# Mutating a nanobody against a FadR/GntR family regulator

The target is a FadR/GntR family transcriptional regulator from Pseudomonadota, and the sequence used may represent just one domain.

Target sequence: NRGSLSDTVYEALHELITTGAFAENSRLPSENDLALEYKVSRPVLRQALSRLRNEGLVESRQGSGSFVSRRATGSISFG

Starting nanobody: QVQLQESGGGLVQPGGSLRLSCAASGTAFSNKARGWYRQAPGKERELVASILGKYLISYAESVEGRFTISRDNVKNTLYLQMNSLKPEDTAMYYCRDFYYDSWGQGTQVTVSS

This is the structural model for those sequences.
């Protein structure tokens, strides 16, 4: 069940990142704040973040936390 | 559908402050992701700040520490408190609802000495 929760968090964050809801190269909220937001344990959250990091959507900066990758923003069509 | 209306823009001196408001009406969901964008003449529209949940708040590096995004779920209103304003903050500011992909008409902020 932890894997299922992690998948849910991953999908939610993935959508926010790829649709441009985070400013490019911006700092992600802390792990504690993310865990509170999604109502999951920190290990479940870290699993989701690790997956995002492996896909290049998030990058860690030593001593500074995690950031949205410069190339992670999506384009939005205006119809 | 959600309708968004910005207000609070105006002319201000460098170092000054303004508070922008974005009222939502229609089928608005108070917990949904919203943000502020800005567009200066001749430049691309850029995301300035977003509030994506209770604890999920993001700022562009250029405004971090000077601008504060917040919302009032009772009034269905999104705010942008802008302090220590600089001439480069001059732009049309737009509110966006990410869920419905809806935009307001914008409110002009002009920072000039």
């Amino acid at each position: 069940n932890r894997g299922s929760l992690s998948d849910t968090v991953y999908e939610a964050l993935h959508e926010l990142i790829t649709t441009g809801a985070f400013a490019e190269n911006s700092r992600l909220p802390s792990e504690n704040d993310l865990a509170l937001e999604y109502k999951v344990s920190r290990p479940v959250l870290r699993q989701a973040l690790s997956r995002l990091r492996n896909e290049g959507l998030v990058e860690s900066r030593q001593g500074s936390g995690s950031f949205v990758s410069r190339r992670a923003t999506g384009s939005i069509s205006f119809g | 559908q959600v309708q968004l209306q910005e207000s609070g823009g105006g002319l201000v001196q460098p170092g000054g402050s303004l508070r922008l408001s974005c009222a939502a009406s229609g089928t608005a969901f108070s917990n949904k992701a919203r943000g502020w964008y800005r567009q200066a003449p001749g430049k691309e529209r850029e995301l300035v700040a977003s509030i994506l949940g209770k604890y999920l708040i993001s700022y562009a590096e250029s405004v971090e520490g000077r601008f504060t995004i917040s919302r009032d779920n009772v009034k269905n209103t999104l705010y942008l408190q802008m302090n220590s304003l600089k001439p480069e903050d001059t732009a049309m500011y737009y509110c966006r609802d990410f869920y419905y992909d809806s935009w307001g008409q914008g409110t002009q902020v002009t920072v000039s000495s």

The site spanned two helical stretches of the target, E15 to T19 and D33 to Y38, and the loop between them. Numbering runs sequentially along each chain, with no antibody scheme. All structures and binding outcomes here were computed, and none was measured.

## Round 1: R96I

R96I, in the nanobody's CDR3, was predicted to be severely damaging. The arginine had only grazed target T19, yet with isoleucine the complex could not be placed reliably. So light a contact did not explain the loss.

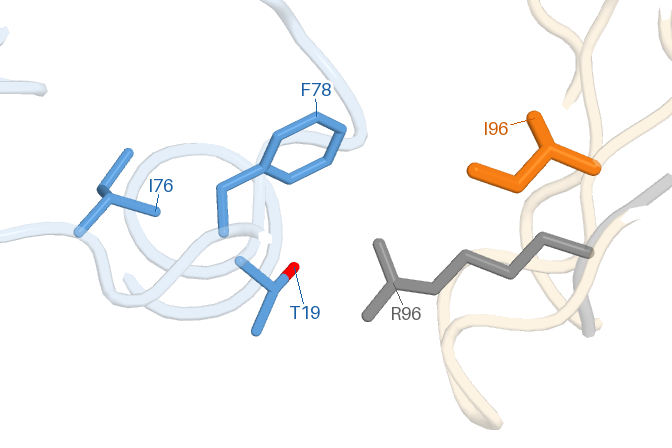
R96I near target T19, I76 and F78, with the old side chain gray, the new one orange and target residues blue. Each close-up shows one of several predicted models, with close polar atoms joined by dashes; the text goes by what most predictions agree on, which may be fewer bonds.

## Round 2: K54N

Predicted affinity decreased sharply with K54N in CDR2. The lysine had hydrogen-bonded to target E37 through its backbone, and the variant had no trustworthy binding mode. Asparagine retains those backbone atoms, so lost positive charge or altered loop shape may have been responsible.

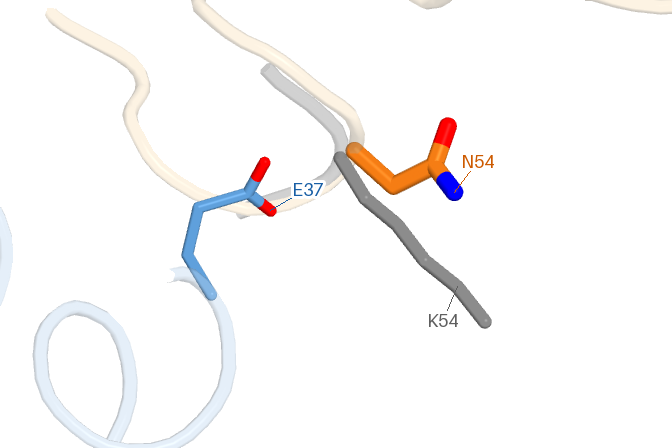
K54N beside target E37.

## Round 3: L56T

L56T was predicted to diminish binding. This CDR2 leucine had nestled among target P29, L34, E37 and Y38, and without it the docking became uncertain. Threonine, shorter and more polar, probably filled that largely hydrophobic patch poorly.

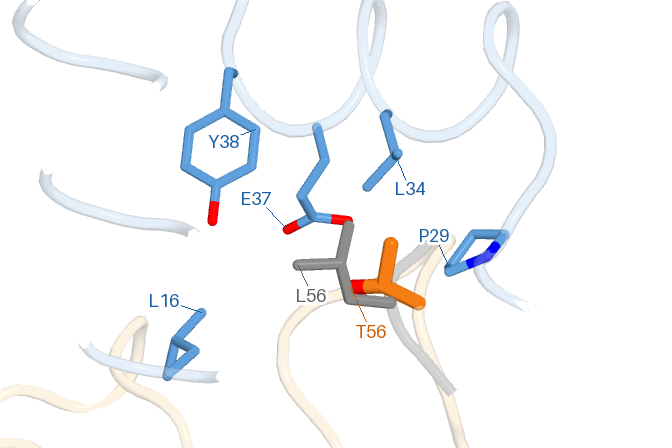
L56T with target L16, P29, L34, E37 and Y38.

## Round 4: S50Q

S50Q, also in CDR2, was predicted to be highly damaging. The serine had hydrogen-bonded to the backbone of target A21, while glutamine gave no dependable complex. Its polar group may have extended too far for so close an approach.

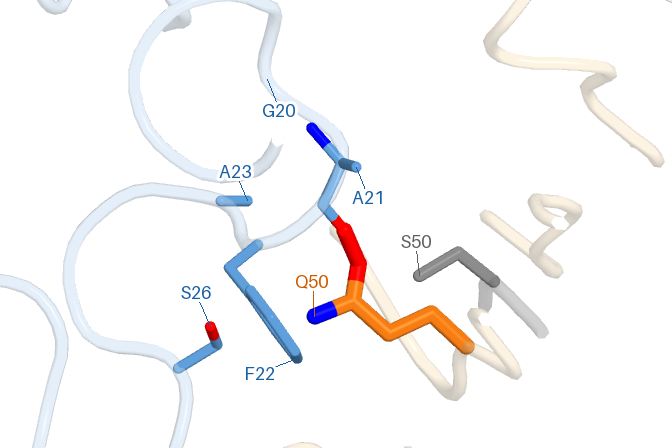
S50Q by target G20 to A23 and S26.

## Round 5: D101T

With D101T in CDR3, predicted affinity decreased. The aspartate had made no persistent contact with the target, so the interface offered no explanation for the variant's uncertain placement.

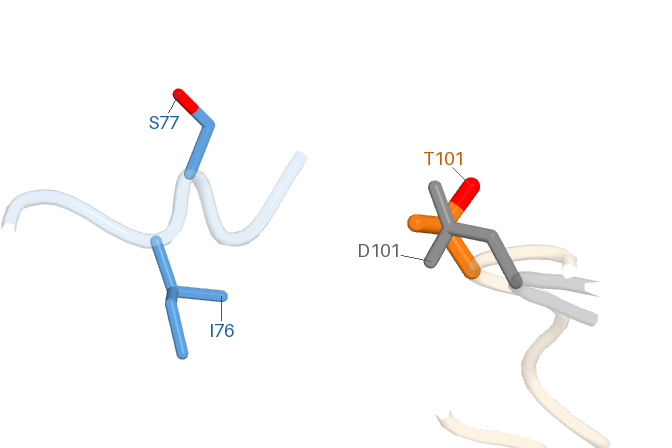
D101T near target I76 and S77.

## Round 6: L56H

L56H was predicted to diminish binding greatly. Leucine's fit against target P29, L34, E37 and Y38 gave way to an unresolved binding mode. Both threonine and histidine added polarity, suggesting that this patch preferred a nonpolar side chain.

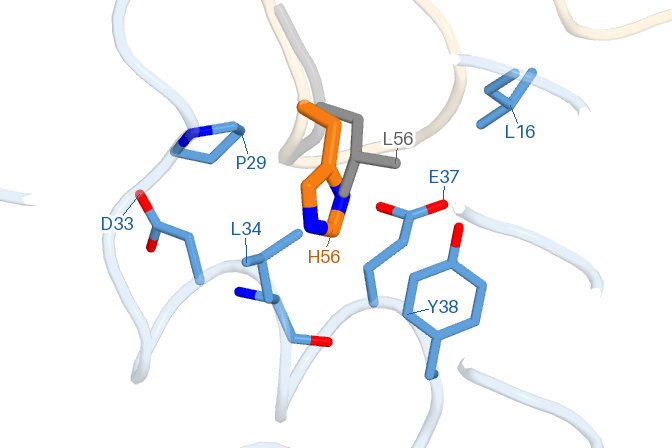
L56H, overlaid on the earlier design's pose, with target L16, P29, D33, L34, E37 and Y38.

## Round 7: Y55V

The CDR2 mutation Y55V was predicted to be damaging. Tyrosine had lain across target D33, L36 and E37, with its backbone hydrogen-bonded to E37. The valine variant could not be docked convincingly, perhaps because a small, branched side chain covered too little of the helix.

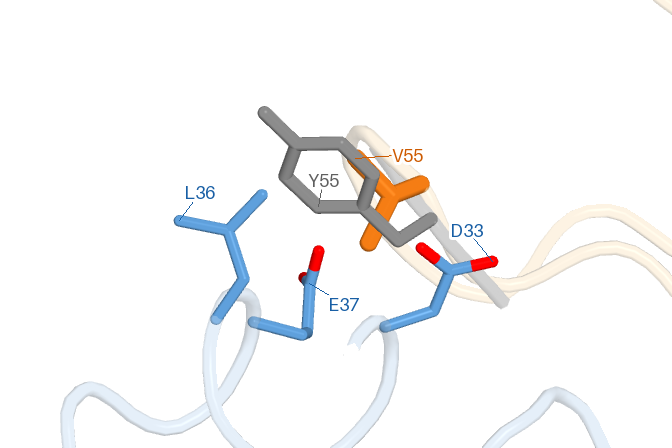
Y55V with target D33, L36 and E37.

## Round 8: Y55F

Y55F was predicted to be tolerated, leaving binding about unchanged. Phenylalanine preserved the contacts with target D33, L36 and E37 and the backbone hydrogen bond, so the hydroxyl appeared dispensable. With no clear gain, tyrosine stayed.

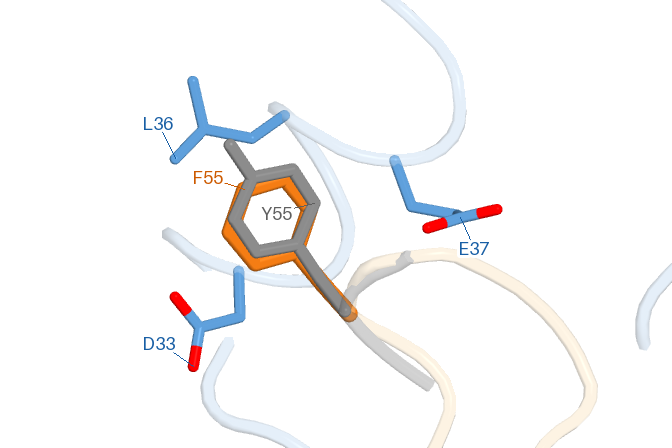
Y55F against target D33, L36 and E37.

## Round 9: Y55K

Predicted affinity decreased with Y55K, and no reliable complex emerged. Lysine might have complemented the acidic target residues D33 and E37, but charge apparently could not substitute for the flat ring that had rested there.

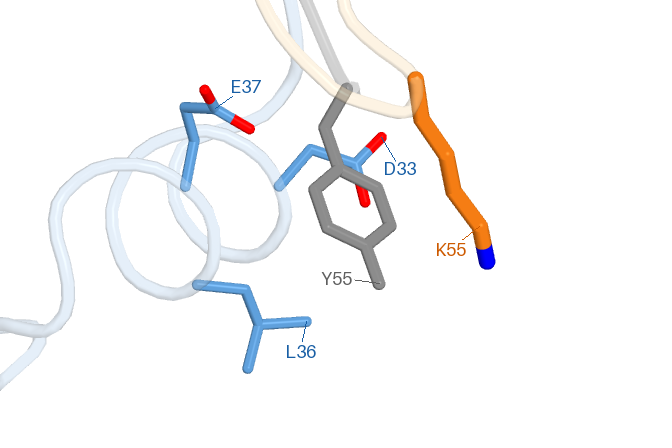
Y55K beside target D33, L36 and E37.

## Round 10: R96P

R96P was predicted to diminish binding drastically. As with isoleucine, a marginal contact with target T19 gave way to uncertain docking. Arginine's length or charge may have mattered, possibly in supporting CDR3, though the contacts did not show how.

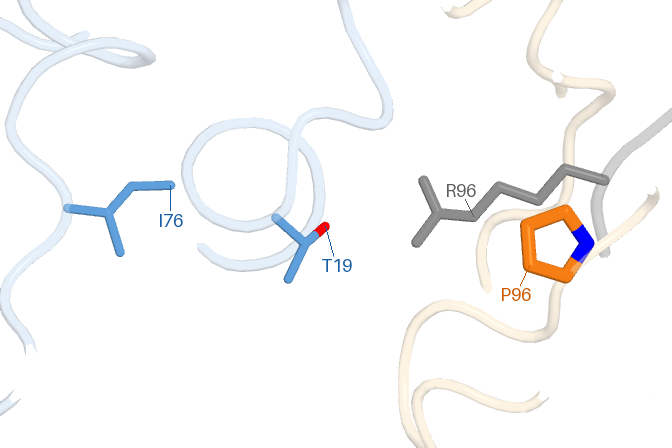
R96P near target T19 and I76.

## Round 11: I57R

I57R, in CDR2, was predicted to be advantageous and replaced the starting nanobody as the best design so far. Isoleucine had brushed target P29, whereas arginine made no lasting target contact. Elsewhere, nanobody F98 gained contact with target T19 and G20, and nanobody Y55 lost its contact with target D33. The benefit may have been indirect, through a small change in how the nanobody sat.

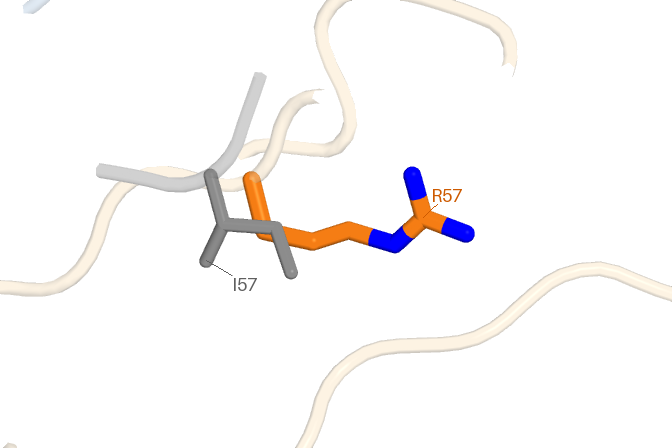
I57R, with no target residue close enough to be drawn.

## Round 12: S58I

Added to the I57R design, S58I in CDR2 was predicted to diminish binding. Serine and isoleucine both touched target F22, so the extra hydrocarbon brought no new partner. It also removed hydrogen-bonding capacity beside the target loop, a possible reason for the decline.

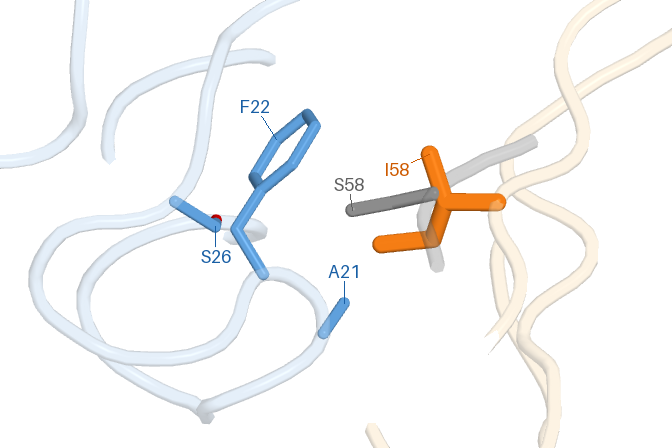
S58I with target A21, F22 and S26.

## Round 13: A33L

Predicted affinity decreased steeply with A33L in CDR1. The alanine had sat just within reach of target L16 and A21, and the leucine variant found no convincing placement. There was probably too little room for the larger side chain.

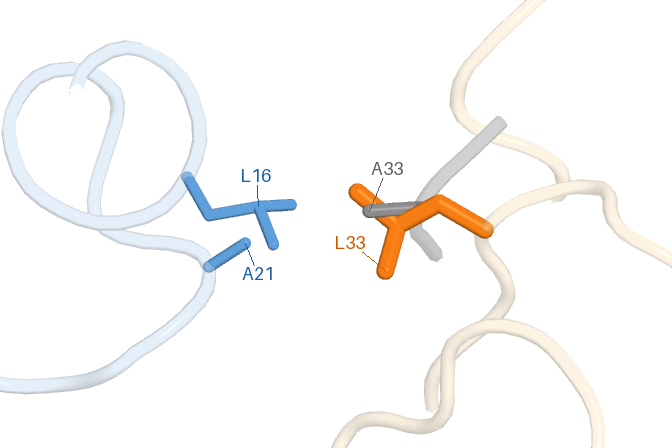
A33L facing target L16 and A21.

## Round 14: G53Y

G53Y was predicted to be damaging. This CDR2 glycine had only skimmed target E37, while tyrosine leaned against both E37 and Y38. The added contact did not pay, perhaps because the loop relied on glycine's small size or backbone freedom.

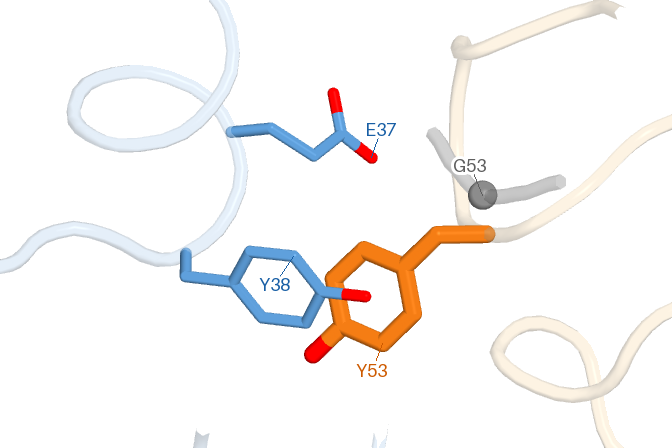
G53Y beside target E37 and Y38.

## Round 15: L52K

L52K, in CDR2, was predicted to boost binding and joined I57R in the best design so far. Leucine had contacted target L16, A21 and F22. Lysine kept only L16 of these but formed a salt bridge with target E37, its aliphatic stem and charged tip plausibly suiting this border between nonpolar and acidic surface. Nanobody Y55 also regained target D33, and framework E64 formed a salt bridge with target R27.

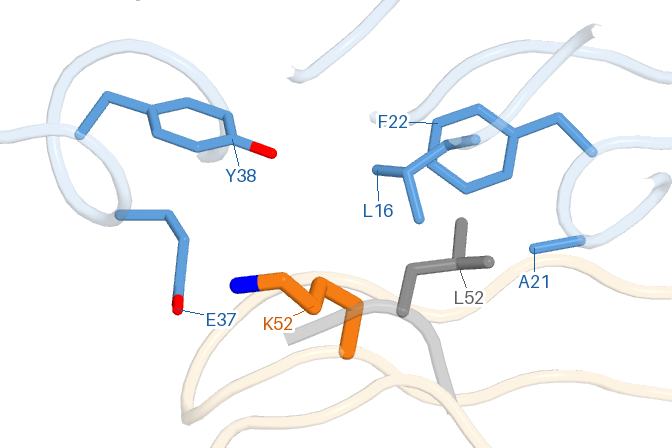
L52K among target L16, A21, F22, E37 and Y38.

## Round 16: Y55I

On the I57R/L52K background, Y55I was predicted to be severely damaging. Isoleucine still touched target D33 and E37 but lost L36 and the backbone hydrogen bond to E37. Nanobody K52 lost its salt bridge too. Taken with the other substitutions here, this suggested that an aromatic ring helped seat CDR2 on the helix.

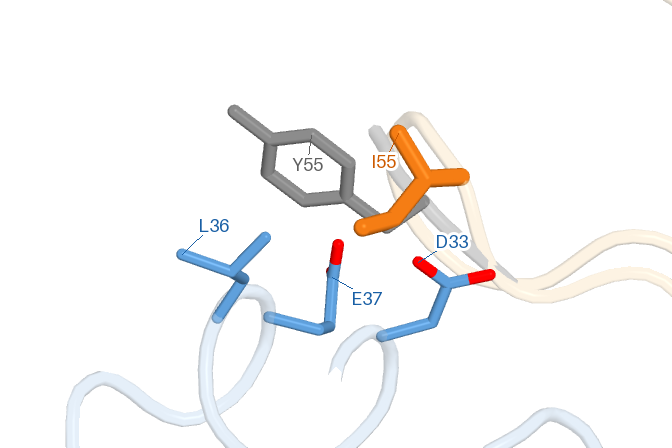
Y55I with target D33, L36 and E37.

## Round 17: F98L

F98L, in CDR3, was predicted to diminish binding substantially. Phenylalanine had covered target G20 and A21, while leucine reached only A21. A new hydrogen bond from framework Y37 to the backbone of target G20, and contact between framework L47 and target F22, did not compensate. A flat ring probably suited this stretch of exposed backbone better.

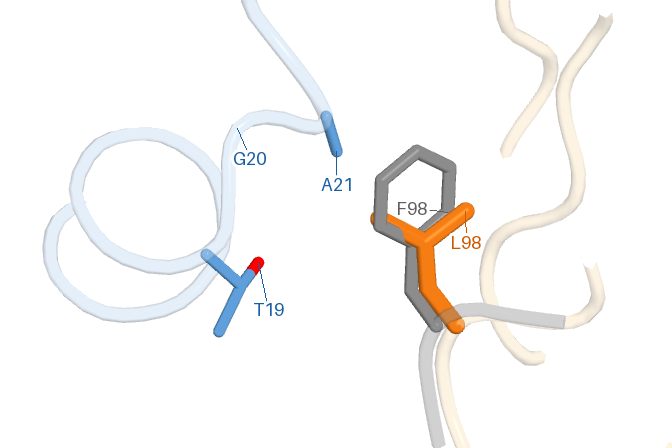
F98L near target T19, G20 and A21.

## Round 18: S58N

Predicted affinity increased with S58N, and the mutation was kept. In the best design so far, serine had simply rested against target F22. Asparagine retained that contact and added hydrogen bonds to target S26 and the backbone of A23 and R27, while framework E61 gained one to target N25. Unlike isoleucine, its amide could both donate and accept hydrogen bonds, which likely suited this loop.

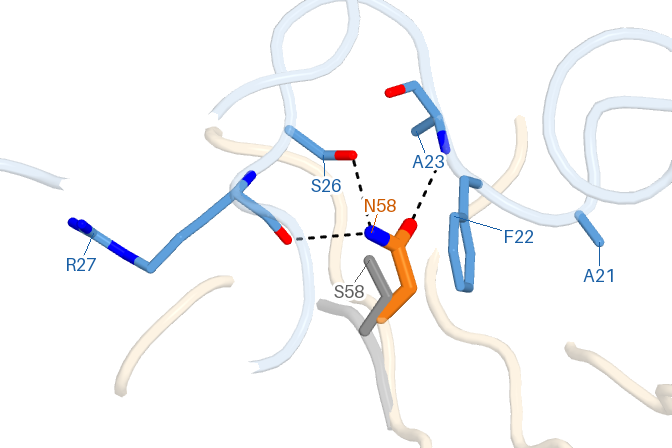
S58N with target A21, F22, A23, S26 and R27.

## The resulting design and the target's preferences

The best design overall was L52K/I57R/S58N. It was predicted to bind far better than the starting nanobody, and its interface was modelled with confidence.

Final sequence: QVQLQESGGGLVQPGGSLRLSCAASGTAFSNKARGWYRQAPGKERELVASIKGKYLRNYAESVEGRFTISRDNVKNTLYLQMNSLKPEDTAMYYCRDFYYDSWGQGTQVTVSS

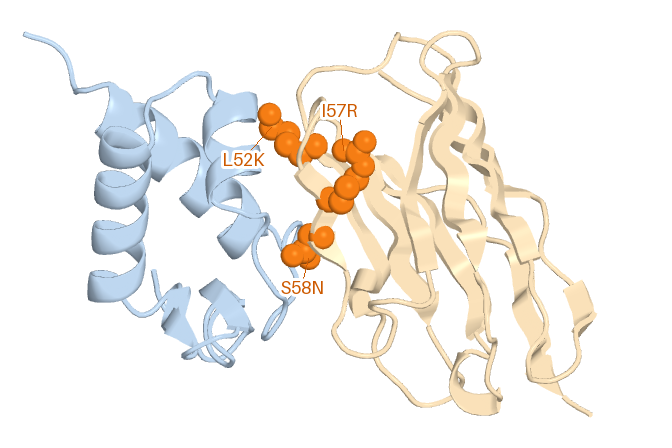
The final complex, with the target pale blue, the nanobody pale orange and the side chains that differ from the start as orange spheres.

CDR2 carried most of the interface. Against the target helix bearing E37, the predictions favored lysine at nanobody position 52 for the salt bridge, an aromatic ring at 55 and leucine at 56, with G53 and K54 retained. Against the target loop, they favored a small hydrogen-bonding serine at 50, asparagine at 58 and phenylalanine at 98. They also preferred R57, R96 and D101, for reasons the contacts left unclear, although R96 did hydrogen-bond to the backbone of target T19 in the final model.

Around this core, nanobody K32 paired with target E15, L47 lay against target F22 and A23, and E61 and E64 met target N25 and R27. None of these nanobody positions was tested by mutation.

The predictions argued against added bulk at nanobody positions 33, 50 and 53, polar replacements at 56, a branched hydrophobic residue at 58, and loss of the ring at 55 or 98. They favored a close fit over the target's nonpolar patches, with charges and hydrogen bonds matched along their edges.